The target is Killer protein from Methylobacterium.

Target sequence: MIQSFHDSMTEAVFRGRCPKGFPADLFKAARRRLIALDGATALDDLKIPTSNRLHPLTADRAGQHAIAVNDQFRICFVWTDAGPERVEFTDYH

Starting binder: DDDEDTREFYRLTFDLMERELRRRGASEEAIEELRRIKRRFMAVIERDPDNRAAQRAFLAVNRRVAQ

Computed backbone of the complex, before any changes:
């Protein structure tokens, strides 16, 4: 289960609300990924489907992983034994 | 296809839930209840993968199993 969110925008999307300023056309896709992240019991569960493009992050985000929402946006998180932490919807740079 | 990827995720997650309940020694009655929930849920998300009531029910069931 998701243990924490990086920001209130990501939490609102997970709870089913599309906040002002969130790309409305991505709301459903982002929420699908957040539900998947909440349901995952192991990091490797997120390798399927392969369109998640699950991968570790580097540099200033070392220790994080990401799953894709589309070519421009992803969900970043820290995986822990208790579940994902600091869950964040954000762009690729 | 993101709709079909979403359906696949739900199918796999319900299968993992059943496996965990069996590992914990759940009764056959409890396993059949989970299977009934899965069947009803999958029928809904087959037509509407973003059904809000179904999404809420999934989160609640997943929390119950995780405990």
């Amino acid at each position: 289960m998701i243990q924490s969110f990086h920001d209130s925008m990501t939490e609102a999307v997970f709870r089913g609300r599309c906040p002002k300023g969130f790309p409305a056309d991505l709301f459903k896709a982002a929420r699908r990924r957040l539900i998947a992240l909440d349901g995952a019991t192991a990091l490797d569960d997120l390798k399927i489907p392969t369109s998640n493009r699950l991968h570790p992050l580097t540099a200033d985000r070392a220790g994080q992983h990401a799953i894709a929402v589309n070519d421009q946006f992803r969900i970043c998180f820290v995986w822990t034994d208790a579940g994902p932490e600091r869950v964040e919807f954000t762009d690729y740079h | 296809d993101d709709d079909e990827d979403t359906r696949e995720f739900y199918r796999l997650t319900f299968d993992l839930m059943e496996r965990e309940l069996r590992r914990r020694g759940a009764s056959e009655e409890a396993i059949e209840e989970l299977r009934r929930i899965k069947r009803r849920f999958m029928a809904v998300i087959e037509r509407d993968p973003d059904n809000r009531a179904a999404q809420r029910a999934f989160l609640a069931v997943n929390r119950r199993v995780a405990q």

All structures and binding outcomes here are computed predictions, not measurements.

## Design 1: D2P/L59E

The D2P/L59E variant is predicted to be a far weaker binder than the starting design, and cannot be placed reliably on the target. Binder D2, in helix 1, normally forms salt bridges with target R32 and R33 and a backbone hydrogen bond to R32, while L59, in helix 3, rests against target F14 and D38. Proline removes the charge at one site and glutamate adds a charge to a nonpolar contact at the other, so either could be responsible. The starting sequence remains the working design.

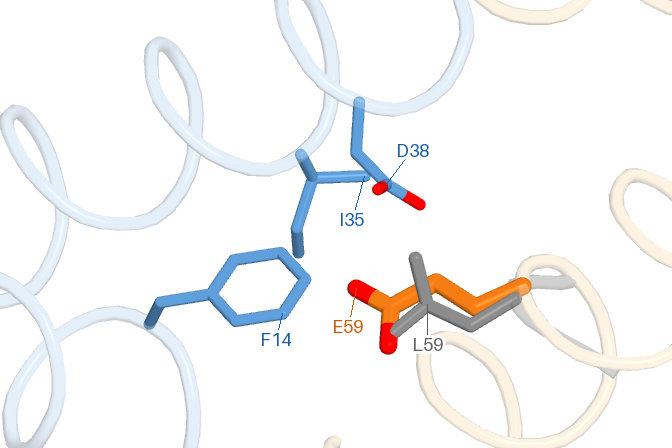
L59E overlaid on the earlier pose near target F14, I35 and D38, with the old side chain gray, the new one orange and target residues blue. Each close-up shows one of several predicted models, with close polar atoms joined by dashes; the text follows the consensus of the predictions, so the two can differ.

## Design 2: D5F/E8F

Carrying D5F/E8F, the binder is expected to attach much less firmly. In helix 1, D5 lies against target P49 and hydrogen-bonds to S51, while E8 only grazes target I48. The variant has no dependable pose. Lost hydrogen bonding, lost negative charge or added bulk could each contribute, and neither replacement is kept.

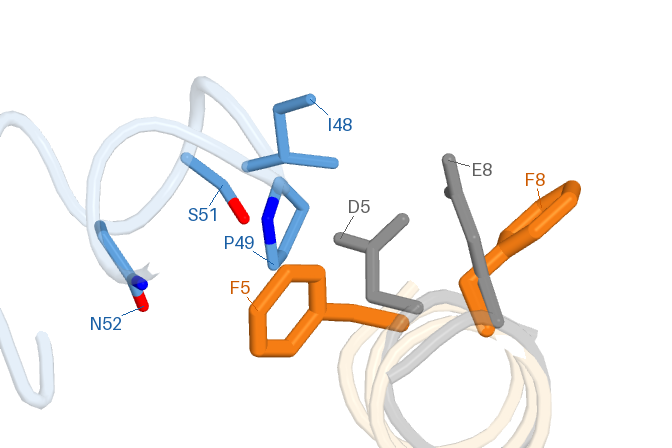
D5F/E8F overlaid on the earlier pose, with target I48, P49, S51 and N52.

## Design 3: E8Q/L16A

Versus the working design, E8Q/L16A is predicted to bind better. Binder E8 and L16, both in helix 1, only brush target I48 and D45 respectively. Their replacements make no lasting contact, and binder D5 loses its hydrogen bond to target S51, so the contacts do not explain the gain. This becomes the working design.

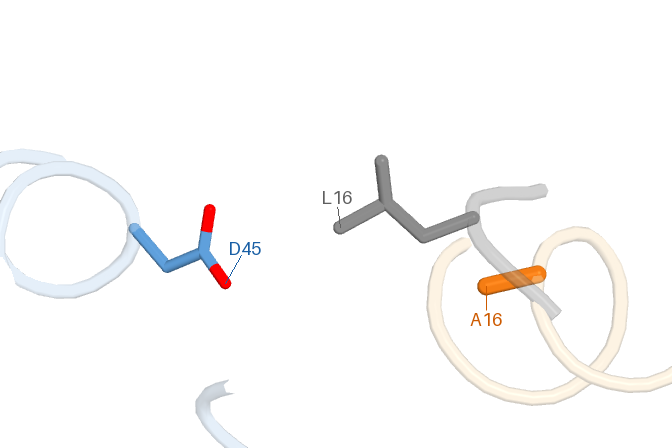
L16A beside target D45.

## Design 4: F58L

The F58L variant is modelled as a far weaker binder than the working design. F58, in helix 3, packs against target I35; with leucine, no reliable pose emerges. Leucine is still hydrophobic, which suggests that the ring's size or flat shape matters.

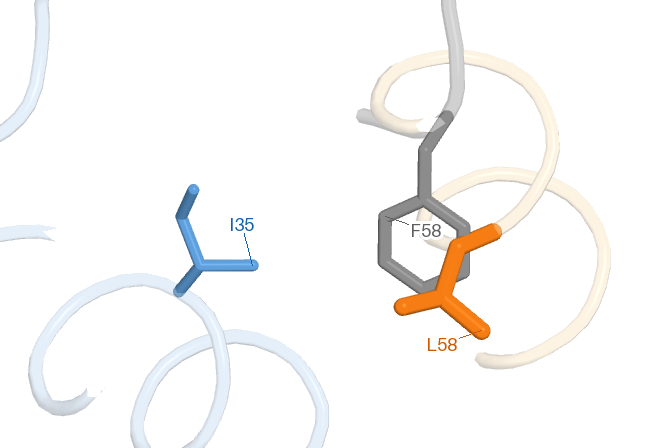
F58L beside target I35.

## Design 5: D50N

With D50N, the binder is expected to attach far less firmly. Binder D50 sits in a loop, lying against target K28 and forming a salt bridge with R32. Asparagine has nearly the same shape but is neutral, and the variant cannot be placed with confidence, which points to a need for the charge.

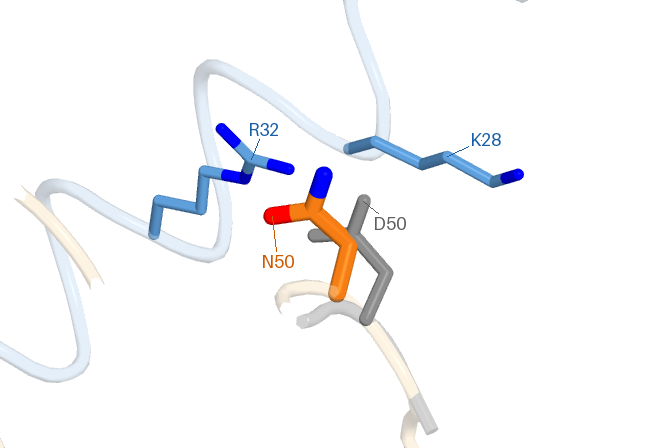
D50N overlaid on the earlier pose, with target K28 and R32.

## Design 6: N62W/A66L

Versus the working design, N62W/A66L is predicted to bind far worse. In helix 3, N62 and A66 only skim target G39 and M1 respectively. The variant sits differently, with W62 against target P23 and L26, and L66 against target Q72. The larger hydrophobic side chains may not fit the original arrangement, and their new contacts apparently do not compensate.

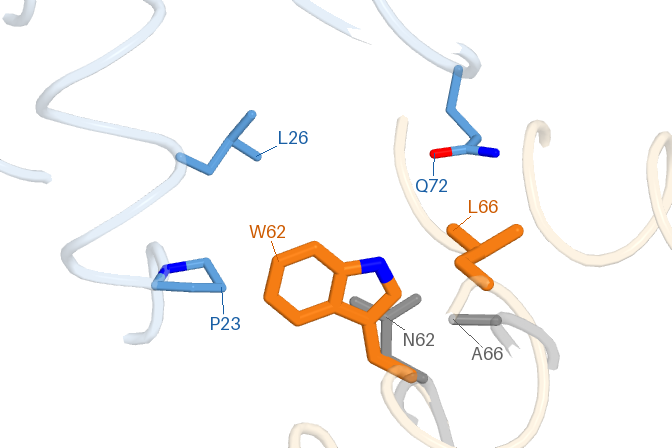
N62W/A66L with the old binder overlaid on the new pose, near target P23, L26 and Q72.

## Design 7: D2E

The D2E variant is computed to be a weaker binder than the working design. Binder E2 keeps the backbone hydrogen bond to target R32 and the salt bridge with R33, but loses the salt bridge with R32. The charge is unchanged, so the shorter aspartate probably positions its carboxylate better between these arginines.

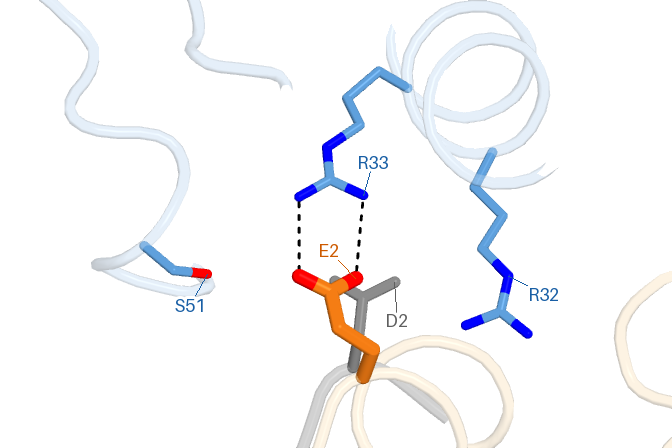
D2E with target R32, R33 and S51.

## Design 8: D50Y

Carrying D50Y, the binder is predicted to hold the target much less firmly. Tyrosine puts a bulky, neutral ring where the binder's loop meets target K28 and R32, and no dependable pose results. As with asparagine, loss of the salt bridge is a likely cause.

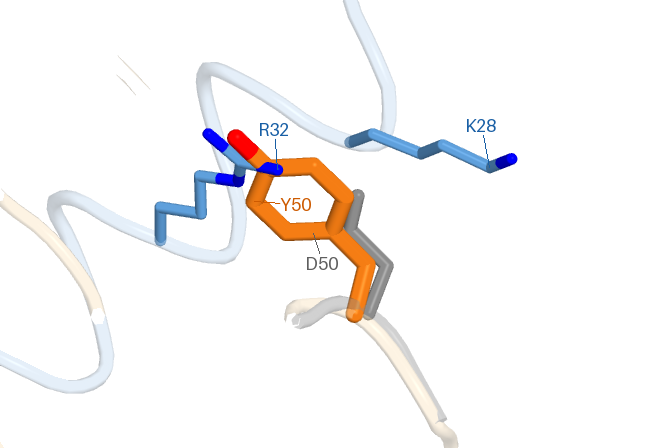
D50Y overlaid on the earlier pose, with target K28 and R32.

## Design 9: F58I

Against the working design, F58I is expected to bind far worse. The placement becomes uncertain once binder F58 no longer covers target I35. Isoleucine's branching is less suited to a helix, but leucine also fares badly, so the missing ring is the simpler explanation.

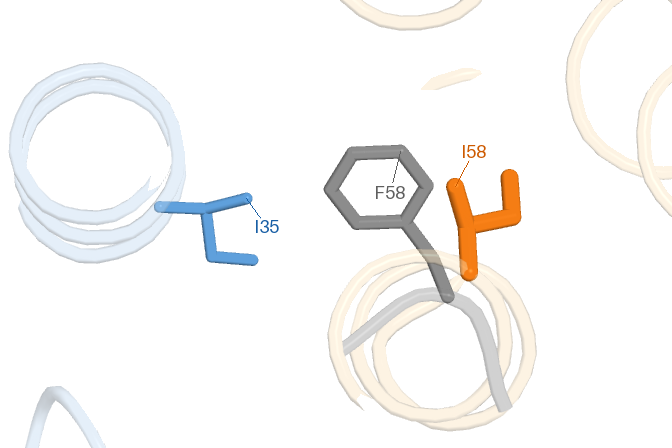
F58I overlaid on the earlier pose, with target I35.

## Design 10: R56D

The R56D variant is predicted to be a stronger binder than the working design. R56, in helix 3, has no stable partner on the target, whereas D56 forms a salt bridge with target R31. Reversing the charge appears to suit this arginine-rich target helix. D56 joins Q8 and A16 in the working design.

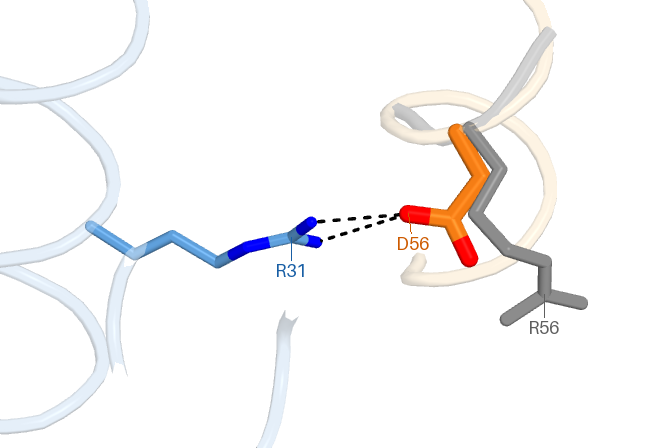
R56D beside target R31.

## Design 11: D2E/D56A

With D2E/D56A, the binder is expected to attach much less firmly. Binder E2 again loses the salt bridge with target R32 while keeping its other contacts, and A56 gives up the salt bridge with target R31. The drop is larger than for D2E alone in the earlier background, suggesting that both losses count.

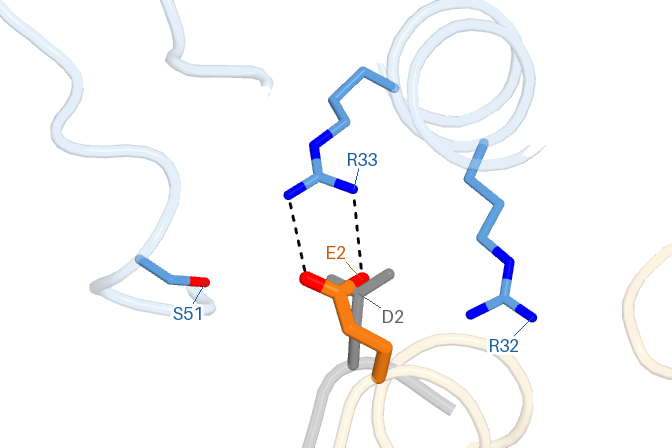
D2E with target R32, R33 and S51.

## Design 12: R24K/R52K

Versus the working design, R24K/R52K is modelled as binding better. R52, in helix 3, touches target G16 and hydrogen-bonds to its backbone, but lies close to the like charge of target R31. K52 still touches G16, without the hydrogen bond or the close approach to R31. Binder position 24, in helix 1, makes no lasting contact either way. Reduced repulsion is plausible, though neither replacement is tested alone. Both enter the working design.

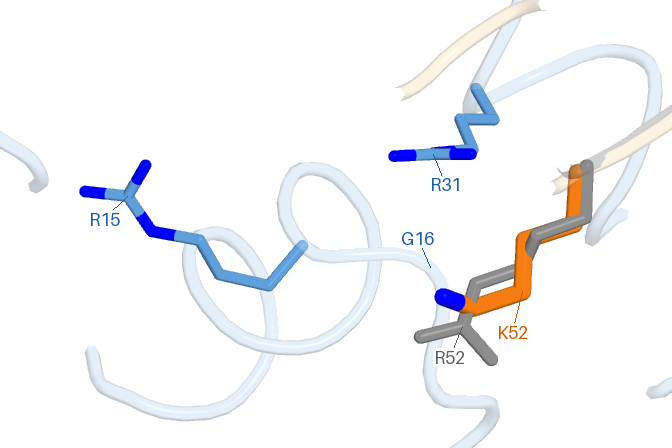
R52K with target R15, G16 and R31.

## Design 13: D50G/A57E

The D50G/A57E variant is predicted to be a far weaker binder than the working design. Binder G50 loses the salt bridge with target R32 and only grazes K28, while position 57, in helix 3, has no regular contact before or after. Elsewhere, binder Y10 leaves target I35, and binder D3, D5 and L59 gain contacts with target K28, S51 and D38 respectively. The decline fits the other D50 replacements, although E57 may contribute.

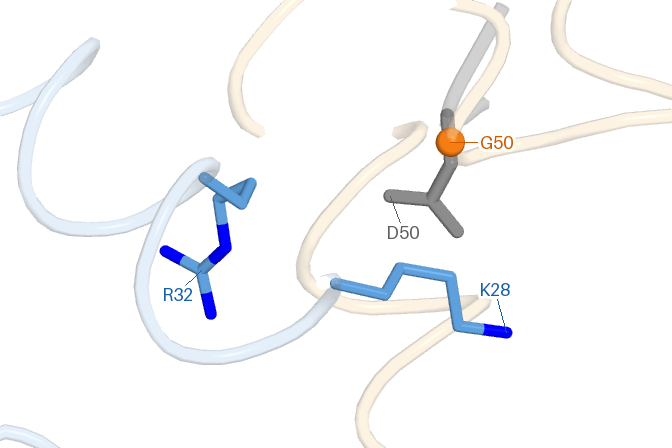
D50G with target K28 and R32.

## Design 14: L59R

Carrying L59R, the binder is expected to attach far less firmly. In the working design, L59 nestles against target F14 and I35. R59 still reaches F14, but loses I35 and brings a positive charge near target R15 and R31. Poorer hydrophobic packing and repulsion probably act together.

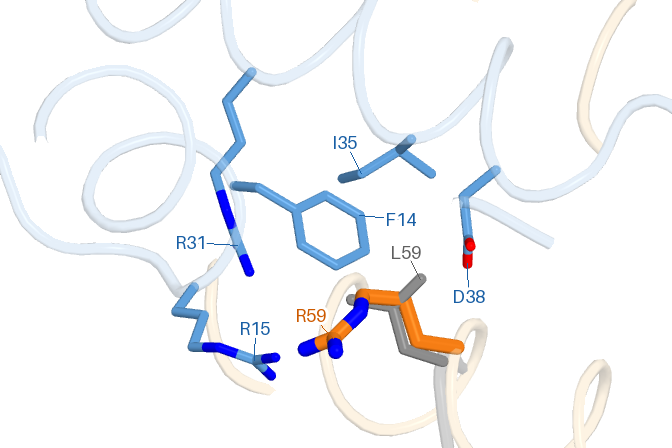
L59R with target F14, R15, R31, I35 and D38.

## Design 15: D2Y/D50E

Compared with the working design, D2Y/D50E is predicted to bind far worse. Binder D2 and D50 both pair with target R32, and changing them together leaves no reliable pose. Tyrosine removes a charge, while glutamate keeps one on a longer side chain. Whether E50 alone would be tolerated remains open.

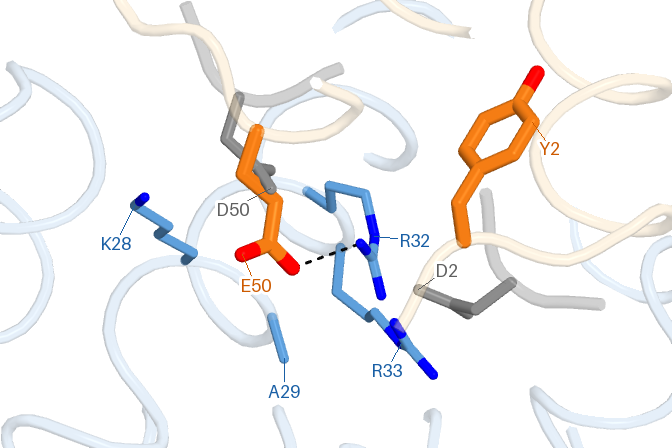
D2Y/D50E with target K28, A29, R32 and R33.

## Design 16: R63H

The R63H variant is about level with the working design in predicted binding. In helix 3, H63 rests against target M1 as R63 does, and exchanges the salt bridge with target D38 for a hydrogen bond. That seems an adequate substitute, but brings no clear gain, so R63 stays.

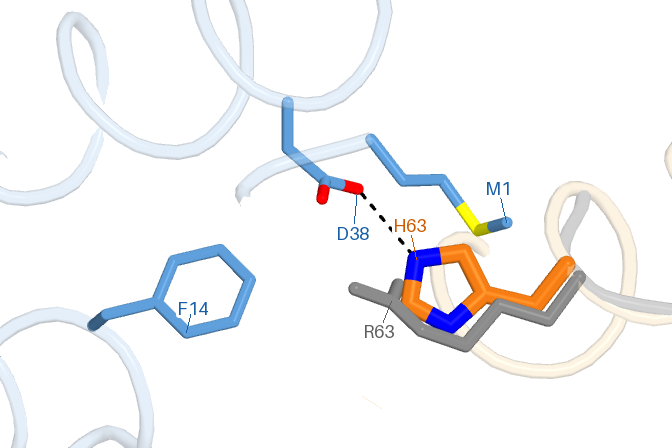
R63H with target M1, F14 and D38.

## Final design and target preferences

The best overall is design 12, which carries E8Q/L16A/R24K/R52K/R56D. It is predicted to bind far better than the start, with a confidently modelled interface.

Final binder: DDDEDTRQFYRLTFDAMERELRRKGASEEAIEELRRIKRRFMAVIERDPDNKAAQDAFLAVNRRVAQ

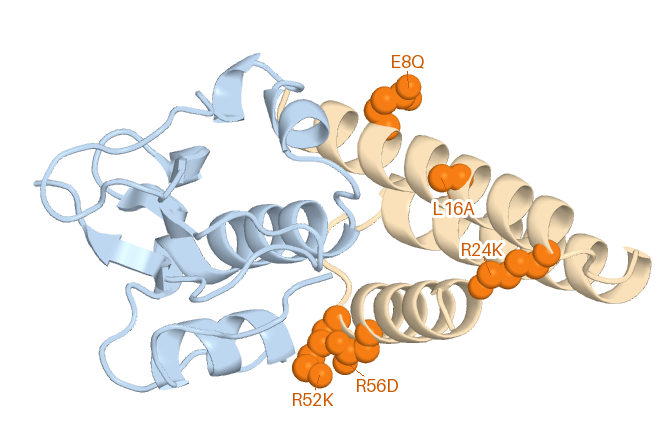
The final complex, with the target pale blue, the binder pale orange and side chains that differ from the start as orange spheres.

The predictions favor acidic residues facing the target's basic helix. Binder D2 pairs with target R32 and R33, binder D3 and D50 with R32, and binder D56 with R31. Aspartate is preferred even to glutamate at position 2, and to asparagine or tyrosine at 50.

They also favor hydrophobic cover around target I35, supplied by binder F9, Y10, F58 and L59, with Q55 alongside hydrogen-bonding to target R31. Position 58 appears to need its aromatic ring, and position 59 a nonpolar side chain spanning target F14 and I35. The roles of binder D3, F9, Y10 and Q55 rest on modelled contacts alone. Binder position 63 accepts arginine or histidine, each making a polar contact with target D38.

The predictions weigh against removing the interface aspartates at 2, 50 and 56, bringing positive charge close to target R15 and R31, and adding bulky hydrophobic pairs at binder positions 5 and 8 or 62 and 66.